# Designing a minibinder against an ArsR family transcriptional regulator

The site on this ArsR family transcriptional regulator mixes long, positively charged arginines with neutral polar groups and a few nonpolar side chains. Covering such a surface displaces water, so a binder has to compensate for the hydrogen bonds it takes away while fitting around groups of very different size.

Target sequence: MSARMHLSSAQDAHPRPPGDSDAYARAAEVLALLGDRTRLILLKRLAGGEADVSTLTRASGAARPAVSQHLARLRLAGVVSTRKDGRRVVYSLPEGPVRRVVDEALRLTDR

Starting minibinder, 89 residues: SVEELLKEYSKDDYNVVKEIFVEKGVDEEEIKEAYIIQLANLEEYIEDKVEEAGGDEEEVAKELLEGEYSKDGIVSDLRKIFEEELEEQ

All structures and binding outcomes here are computer predictions, and none is measured. The baseline is the best design so far, and each mutant is made from it and compared with it. Replacements are always in the binder, and target residues are marked as such.

Mutant 1. Carrying Gly25Tyr in a loop and Ala40Ile in helix 3, the design is predicted to be a weaker binder than the baseline. Both replacements add bulk, but neither the starting design nor the mutant has a reliable placement on the target, so no contact explains the loss.

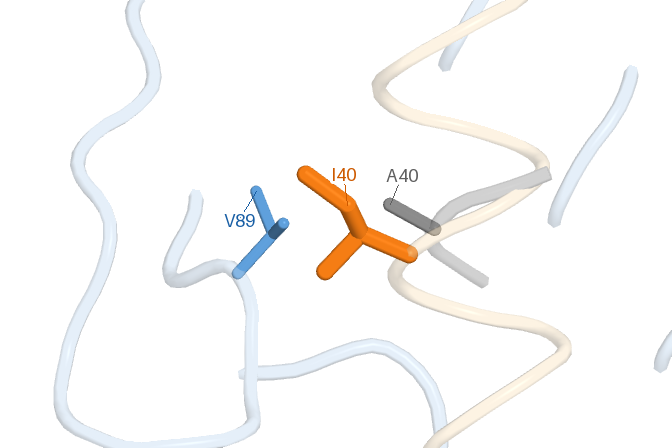
Ala40Ile near target Val89, with the old side chain in gray, the new one in orange and the target in blue. These views use one predicted model apiece and draw its polar contacts as dashes; a bond that most other predictions lack is treated as absent in the text.

Mutant 2. Together, Gln38Asn and Asn41Gln in helix 3, Glu68Phe in a loop and Asp77Gln in helix 5 weaken predicted binding. Two amides change length and two negative charges go. With the binding geometry still uncertain, the cause is unknown.

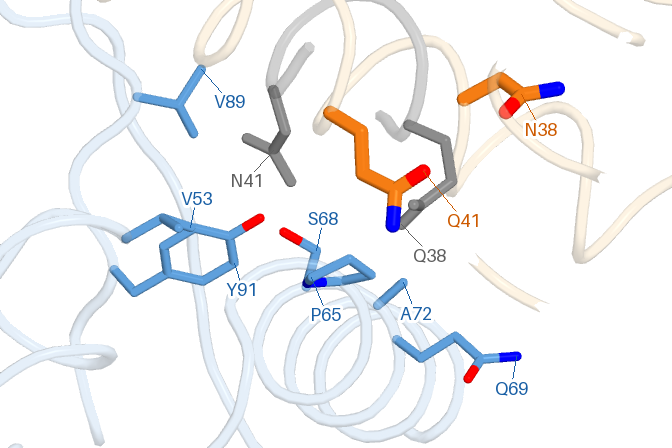
Asn41Gln and Gln38Asn, with target residues including Pro65, Ser68, Gln69 and Ala72.

Mutant 3. Following Tyr45Arg in helix 3 and Lys80Glu in helix 5, the target is expected to be bound less well than by the baseline. An aromatic ring becomes a cation and another charge reverses, but there is no dependable complex in which to interpret either change.

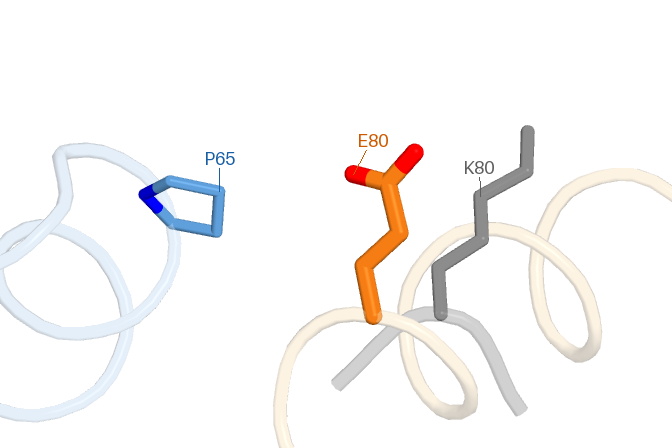
Lys80Glu and target Pro65, with the old binder laid onto the new pose.

Mutant 4. Next comes the binder carrying Glu47Ser in helix 3 and Ile81Met in helix 5, which underperforms the baseline in modelled binding. Its contacts are also unresolved, and the starting design remains the baseline.

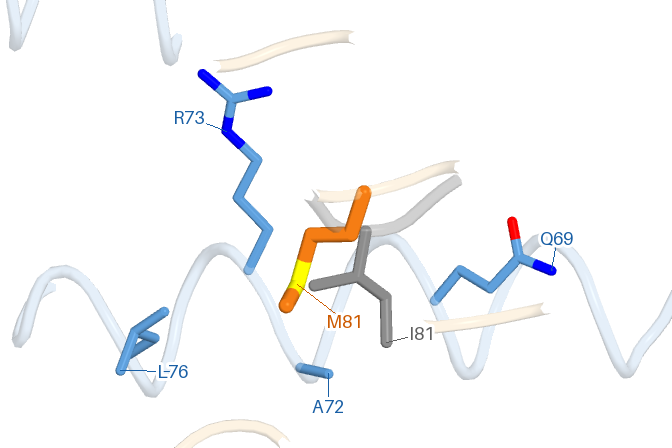
Ile81Met with target Gln69, Ala72, Arg73 and Leu76.

Mutant 5. For Ile37Leu in helix 3 with Glu84Pro in helix 5, the computed effect on binding is strongly favorable. The binder now takes a well-defined position, with Leu37 resting against target Ala72, Arg75 and Val89, while Pro84 makes no lasting contact. Leucine branches farther from the backbone than isoleucine and may fit this patch better, although the two replacements are not tested separately. Both enter the baseline.

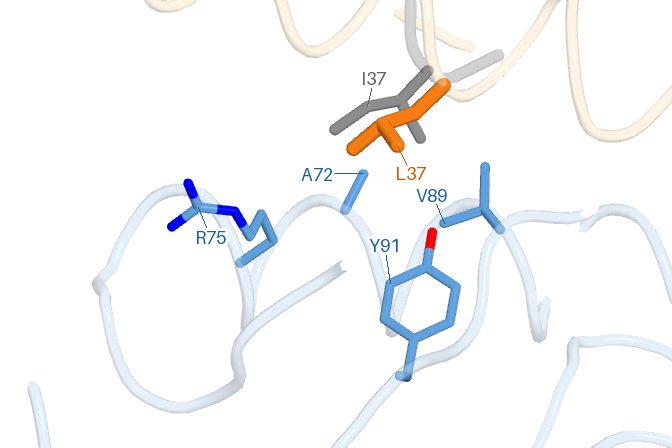
Ile37Leu with target Ala72, Arg75, Val89 and Tyr91.

Mutant 6. With Glu30Lys and Glu33Asp in helix 3, the design is predicted to bind much like the baseline. Position 30 lies against target Leu76 with either charge. The shorter Asp33 loses the salt bridge from Glu33 to target Arg75 and only grazes target Arg75 and Leu76, which suggests that this bridge is dispensable here. Neither replacement is kept.

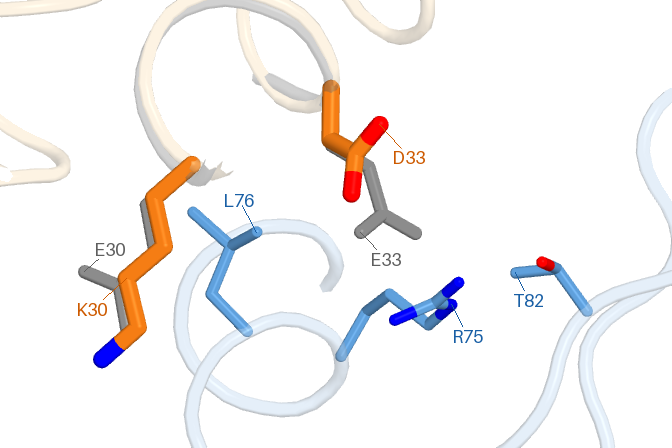
Glu33Asp and Glu30Lys with target Arg75, Leu76 and Thr82.

Mutant 7. Leu37Arg and Tyr45Phe, both in helix 3, greatly weaken modelled binding. In the baseline, Leu37 meets target Ala72, Arg75 and Val89, and Tyr45 leans on target Arg64, whereas the mutant has no reliable placement. A positive charge in a largely nonpolar patch beside an arginine is a plausible cause, though losing the tyrosine hydroxyl may contribute.

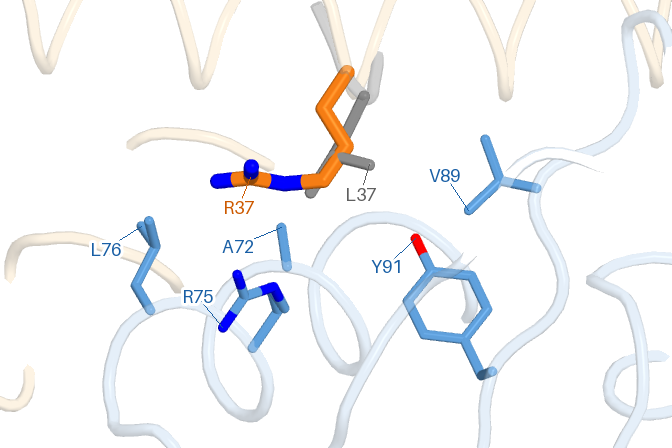
Leu37Arg laid onto the earlier design's pose, with target Ala72, Arg75, Leu76, Val89 and Tyr91.

Mutant 8. After Ile20Val in helix 2, Ile31Val and Glu33Lys in helix 3 and Tyr69Phe in a loop, the target is expected to be bound far more weakly. Lys33 still touches target Leu76 but puts a like charge beside target Arg75, where Glu33 forms a salt bridge. Since Asp33 is tolerated, repulsion seems a likelier problem than the missing bridge. Phe69 also loses the tyrosine's contact with target Pro65. Positions 20 and 31 have no persistent target contact before or after.

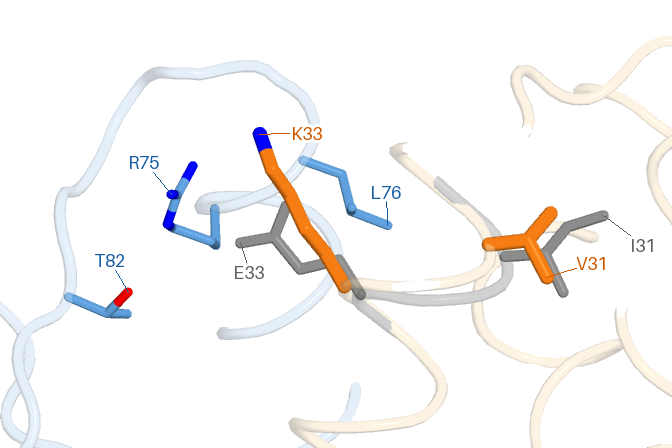
Glu33Lys and Ile31Val with target Arg75, Leu76 and Thr82.

Mutant 9. This binder carries Asn41Asp and Glu47Ala in helix 3, and roughly matches the baseline in predicted binding. Asp41 turns a hydrogen bond with target Arg64 into a salt bridge and adds a hydrogen bond to target Ser68. Ala47 still touches target Arg87 but gives up the salt bridge to it. Gain and loss may cancel, and the baseline stays as it is.

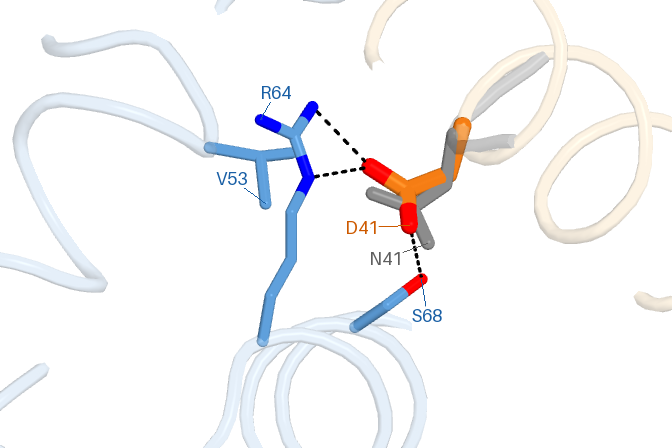
Asn41Asp with target Val53, Arg64 and Ser68.

Mutant 10. The computed effect of Gln38Tyr, Ala40Asn and Glu44Asp in helix 3, with Leu86Lys in helix 5, is unfavorable for binding. Tyr38 loses the glutamine's hydrogen bonds to target Ser68. Asn40 meets target Lys84, Asp44 bridges to target Arg88 as well as Arg64, and position 86 stays out of steady contact. The binder shifts, parting Leu37 from target Val89 and breaking the hydrogen bond from Asn41 to target Arg64. The new salt bridges apparently cannot repay these losses.

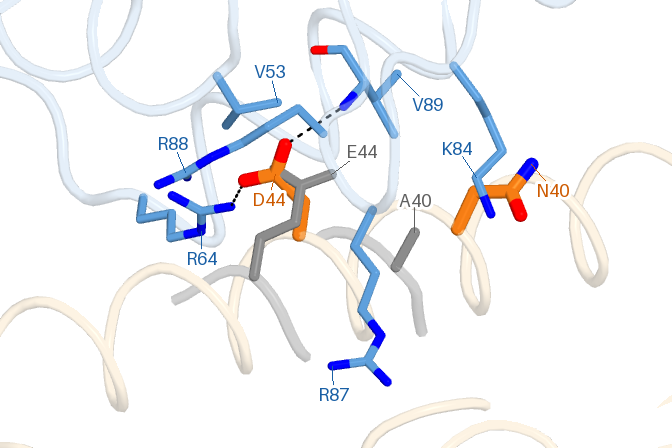
Glu44Asp and Ala40Asn, with target residues including Arg64, Lys84, Arg87, Arg88 and Val89.

Mutant 11. Carrying Glu33Trp in helix 3 and Ile81Val in helix 5, the design is predicted to be a far weaker binder. In the baseline, Glu33 pairs with target Arg75 and Ile81 nestles against target Gln69, Ala72 and Arg73. The mutant no longer settles into a defined position. Tryptophan may crowd its neighbours, valine may leave a gap, or both.

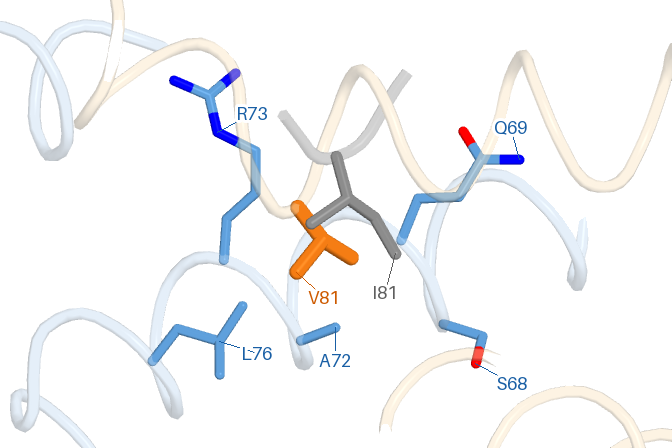
Ile81Val laid onto the earlier design's pose, with target Ser68, Gln69, Ala72, Arg73 and Leu76.

Mutant 12. Glu30Ser and Gln38Leu in helix 3 have little effect on modelled binding. Ser30 keeps only a faint contact with target Leu76, and Leu38 brushes target Ser68 and Gln69 without the glutamine's hydrogen bonds. Losing those bonds is therefore unlikely to explain mutant 10 by itself. The baseline is unchanged.

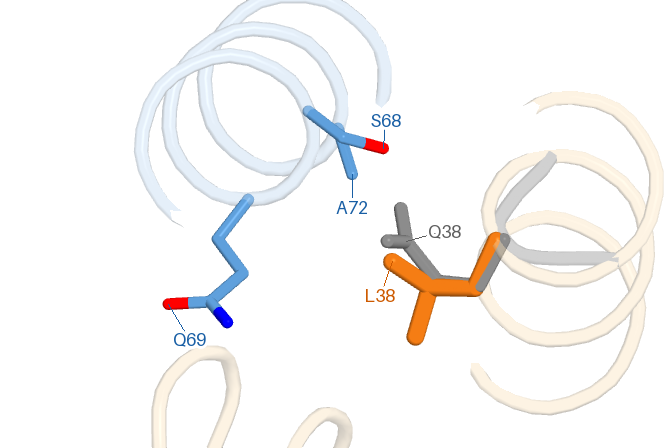
Gln38Leu with target Ser68, Gln69 and Ala72.

Mutant 13. Following Asn41Asp in helix 3 and Asp77Ser, Glu83Lys and Glu88Ala in helix 5, the target is expected to be bound better than by the baseline. Asp41 again forms a salt bridge with target Arg64, this time with Glu47 retained. Ser77 keeps the aspartate's hydrogen bond to target Gln69 and also fits against that residue. Positions 83 and 88 make no lasting target contact. The new bridge and closer fit may both help, and all four replacements are carried forward.

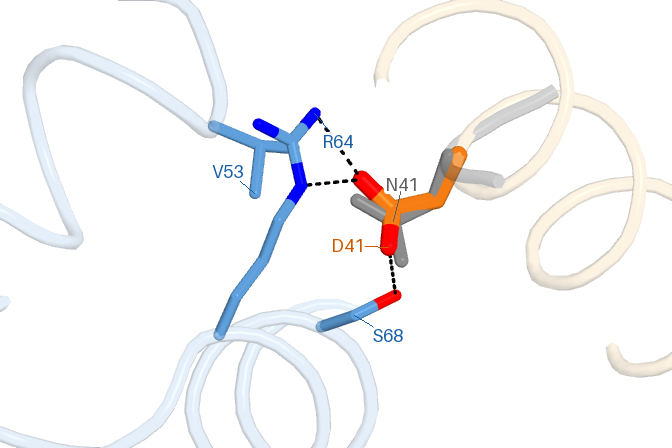
Asn41Asp alongside target Val53, Arg64 and Ser68.

Mutant 14. Here the binder carries Gly55Glu in a loop and Ser76Glu in helix 5, and is about level with the baseline in computed binding. Neither position engages the target steadily, before or after. Glu47 loses its salt bridge to target Arg87 at no evident cost, which casts some doubt on the trade-off proposed for mutant 9. Neither replacement is kept.

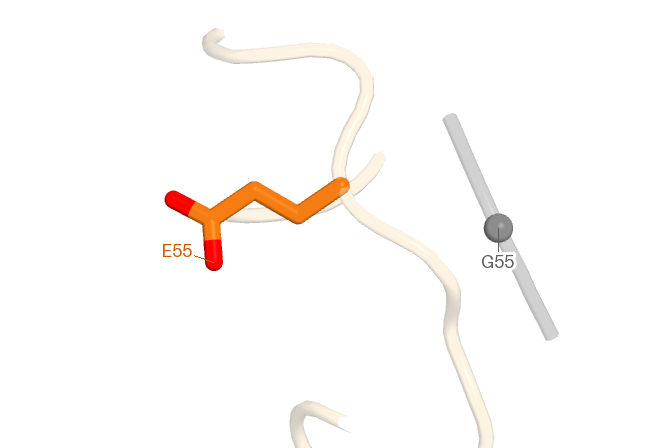
Gly55Glu, with the old binder laid onto the new pose and no target residue close enough to draw.

Mutant 15. For Ser10Ala in helix 1 with Glu30Arg in helix 3, the predicted effect on binding is favorable. Arg30 preserves the contact with target Leu76 and adds a hydrogen bond to its backbone, while Asp48 gains a salt bridge to target Arg87. Lys30 makes no such hydrogen bond in mutant 6, so arginine's reach and donor groups may matter more than its charge. Position 10 stays off the interface, though alanine could stabilize its helix. Both replacements join the baseline.

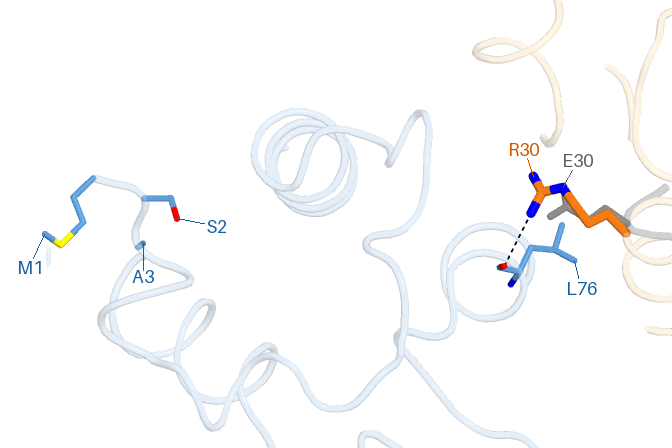
Glu30Arg with target Met1, Ser2, Ala3 and Leu76.

Mutant 16. With Arg30Asn and Glu47Asp in helix 3, the design is expected to be a much weaker binder. Asn30 touches target Leu76 but lacks the backbone hydrogen bond. Asp47 and Glu43 gain salt bridges to target Arg87 as Asp48 loses its own. The result fits a useful role for Arg30, but the contacts do not fully explain so large a drop.

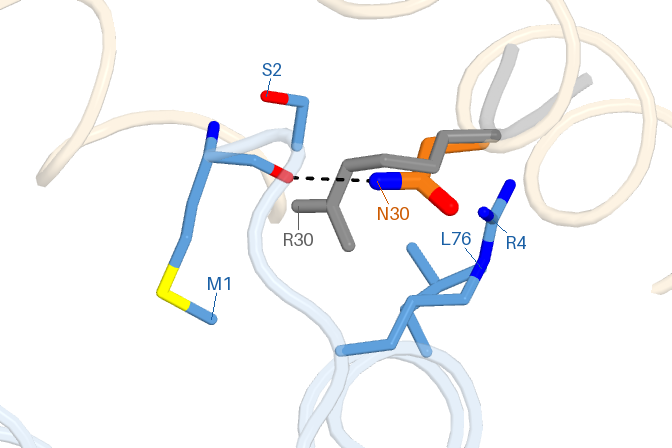
Arg30Asn with target Met1, Ser2, Arg4 and Leu76.

Mutant 17. Tyr45Gln in helix 3 and Ser77Thr in helix 5 sharply weaken predicted binding. Gln45 still lies against target Arg64, but Thr77 loses the hydrogen bond to target Gln69 and hardly meets it. The binder shifts, and Arg30 no longer rests on target Leu76. Threonine's extra methyl group may spoil a close fit, or glutamine may be a poor substitute for an aromatic ring.

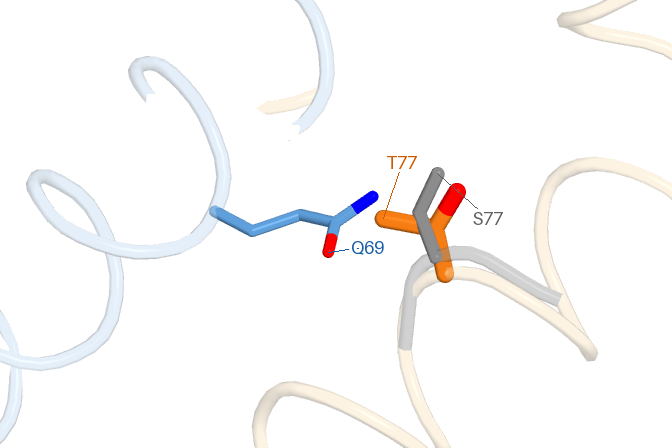
Ser77Thr with target Gln69.

The best design overall is mutant 15, which is predicted to bind far better than the start, with a confidently modelled interface. It carries Ser10Ala, Glu30Arg, Ile37Leu, Asn41Asp, Asp77Ser, Glu83Lys, Glu84Pro and Glu88Ala.

Final sequence: SVEELLKEYAKDDYNVVKEIFVEKGVDEERIKEAYILQLADLEEYIEDKVEEAGGDEEEVAKELLEGEYSKDGIVSSLRKIFKPELEAQ

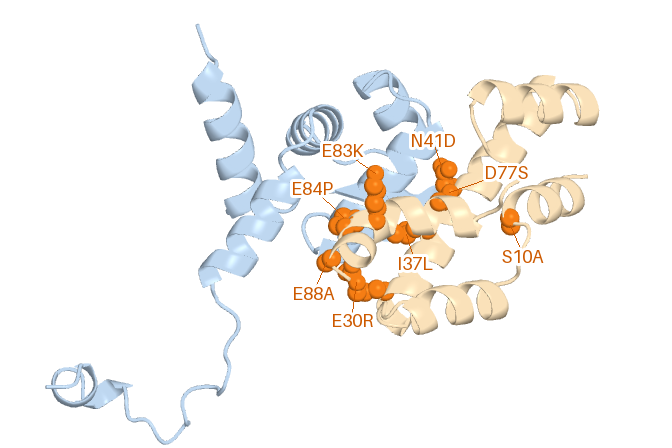
The whole final complex, with the target in pale blue, the binder in pale orange and side chains that differ from the start as orange spheres.

The predictions favor a binder whose helix 3 carries most of the interface. It offers leucine at 37 against target Ala72 and Arg75, and arginine at 30 reaching the backbone of target Leu76. Its acidic residues face the target's arginines: Glu33 pairs with target Arg75, Asp41 and Glu44 with target Arg64, and Asp48 with target Arg87 and Arg88. Tyr45 and the loop residue Tyr69 lie against target Arg64. Helix 5 supplies a small hydrogen-bonding serine at 77 for target Gln69 and a nonpolar isoleucine at 81 beside target Ala72.

The predictions disfavor positive charge at binder positions 33 and 37, large rings at 33 and 38, threonine at 77, and the tested departures from Tyr45 and Ile81, though each inference rests on mutants with several replacements. They also suggest that extra salt bridges are worth little if the binder has to shift from its fit to make them.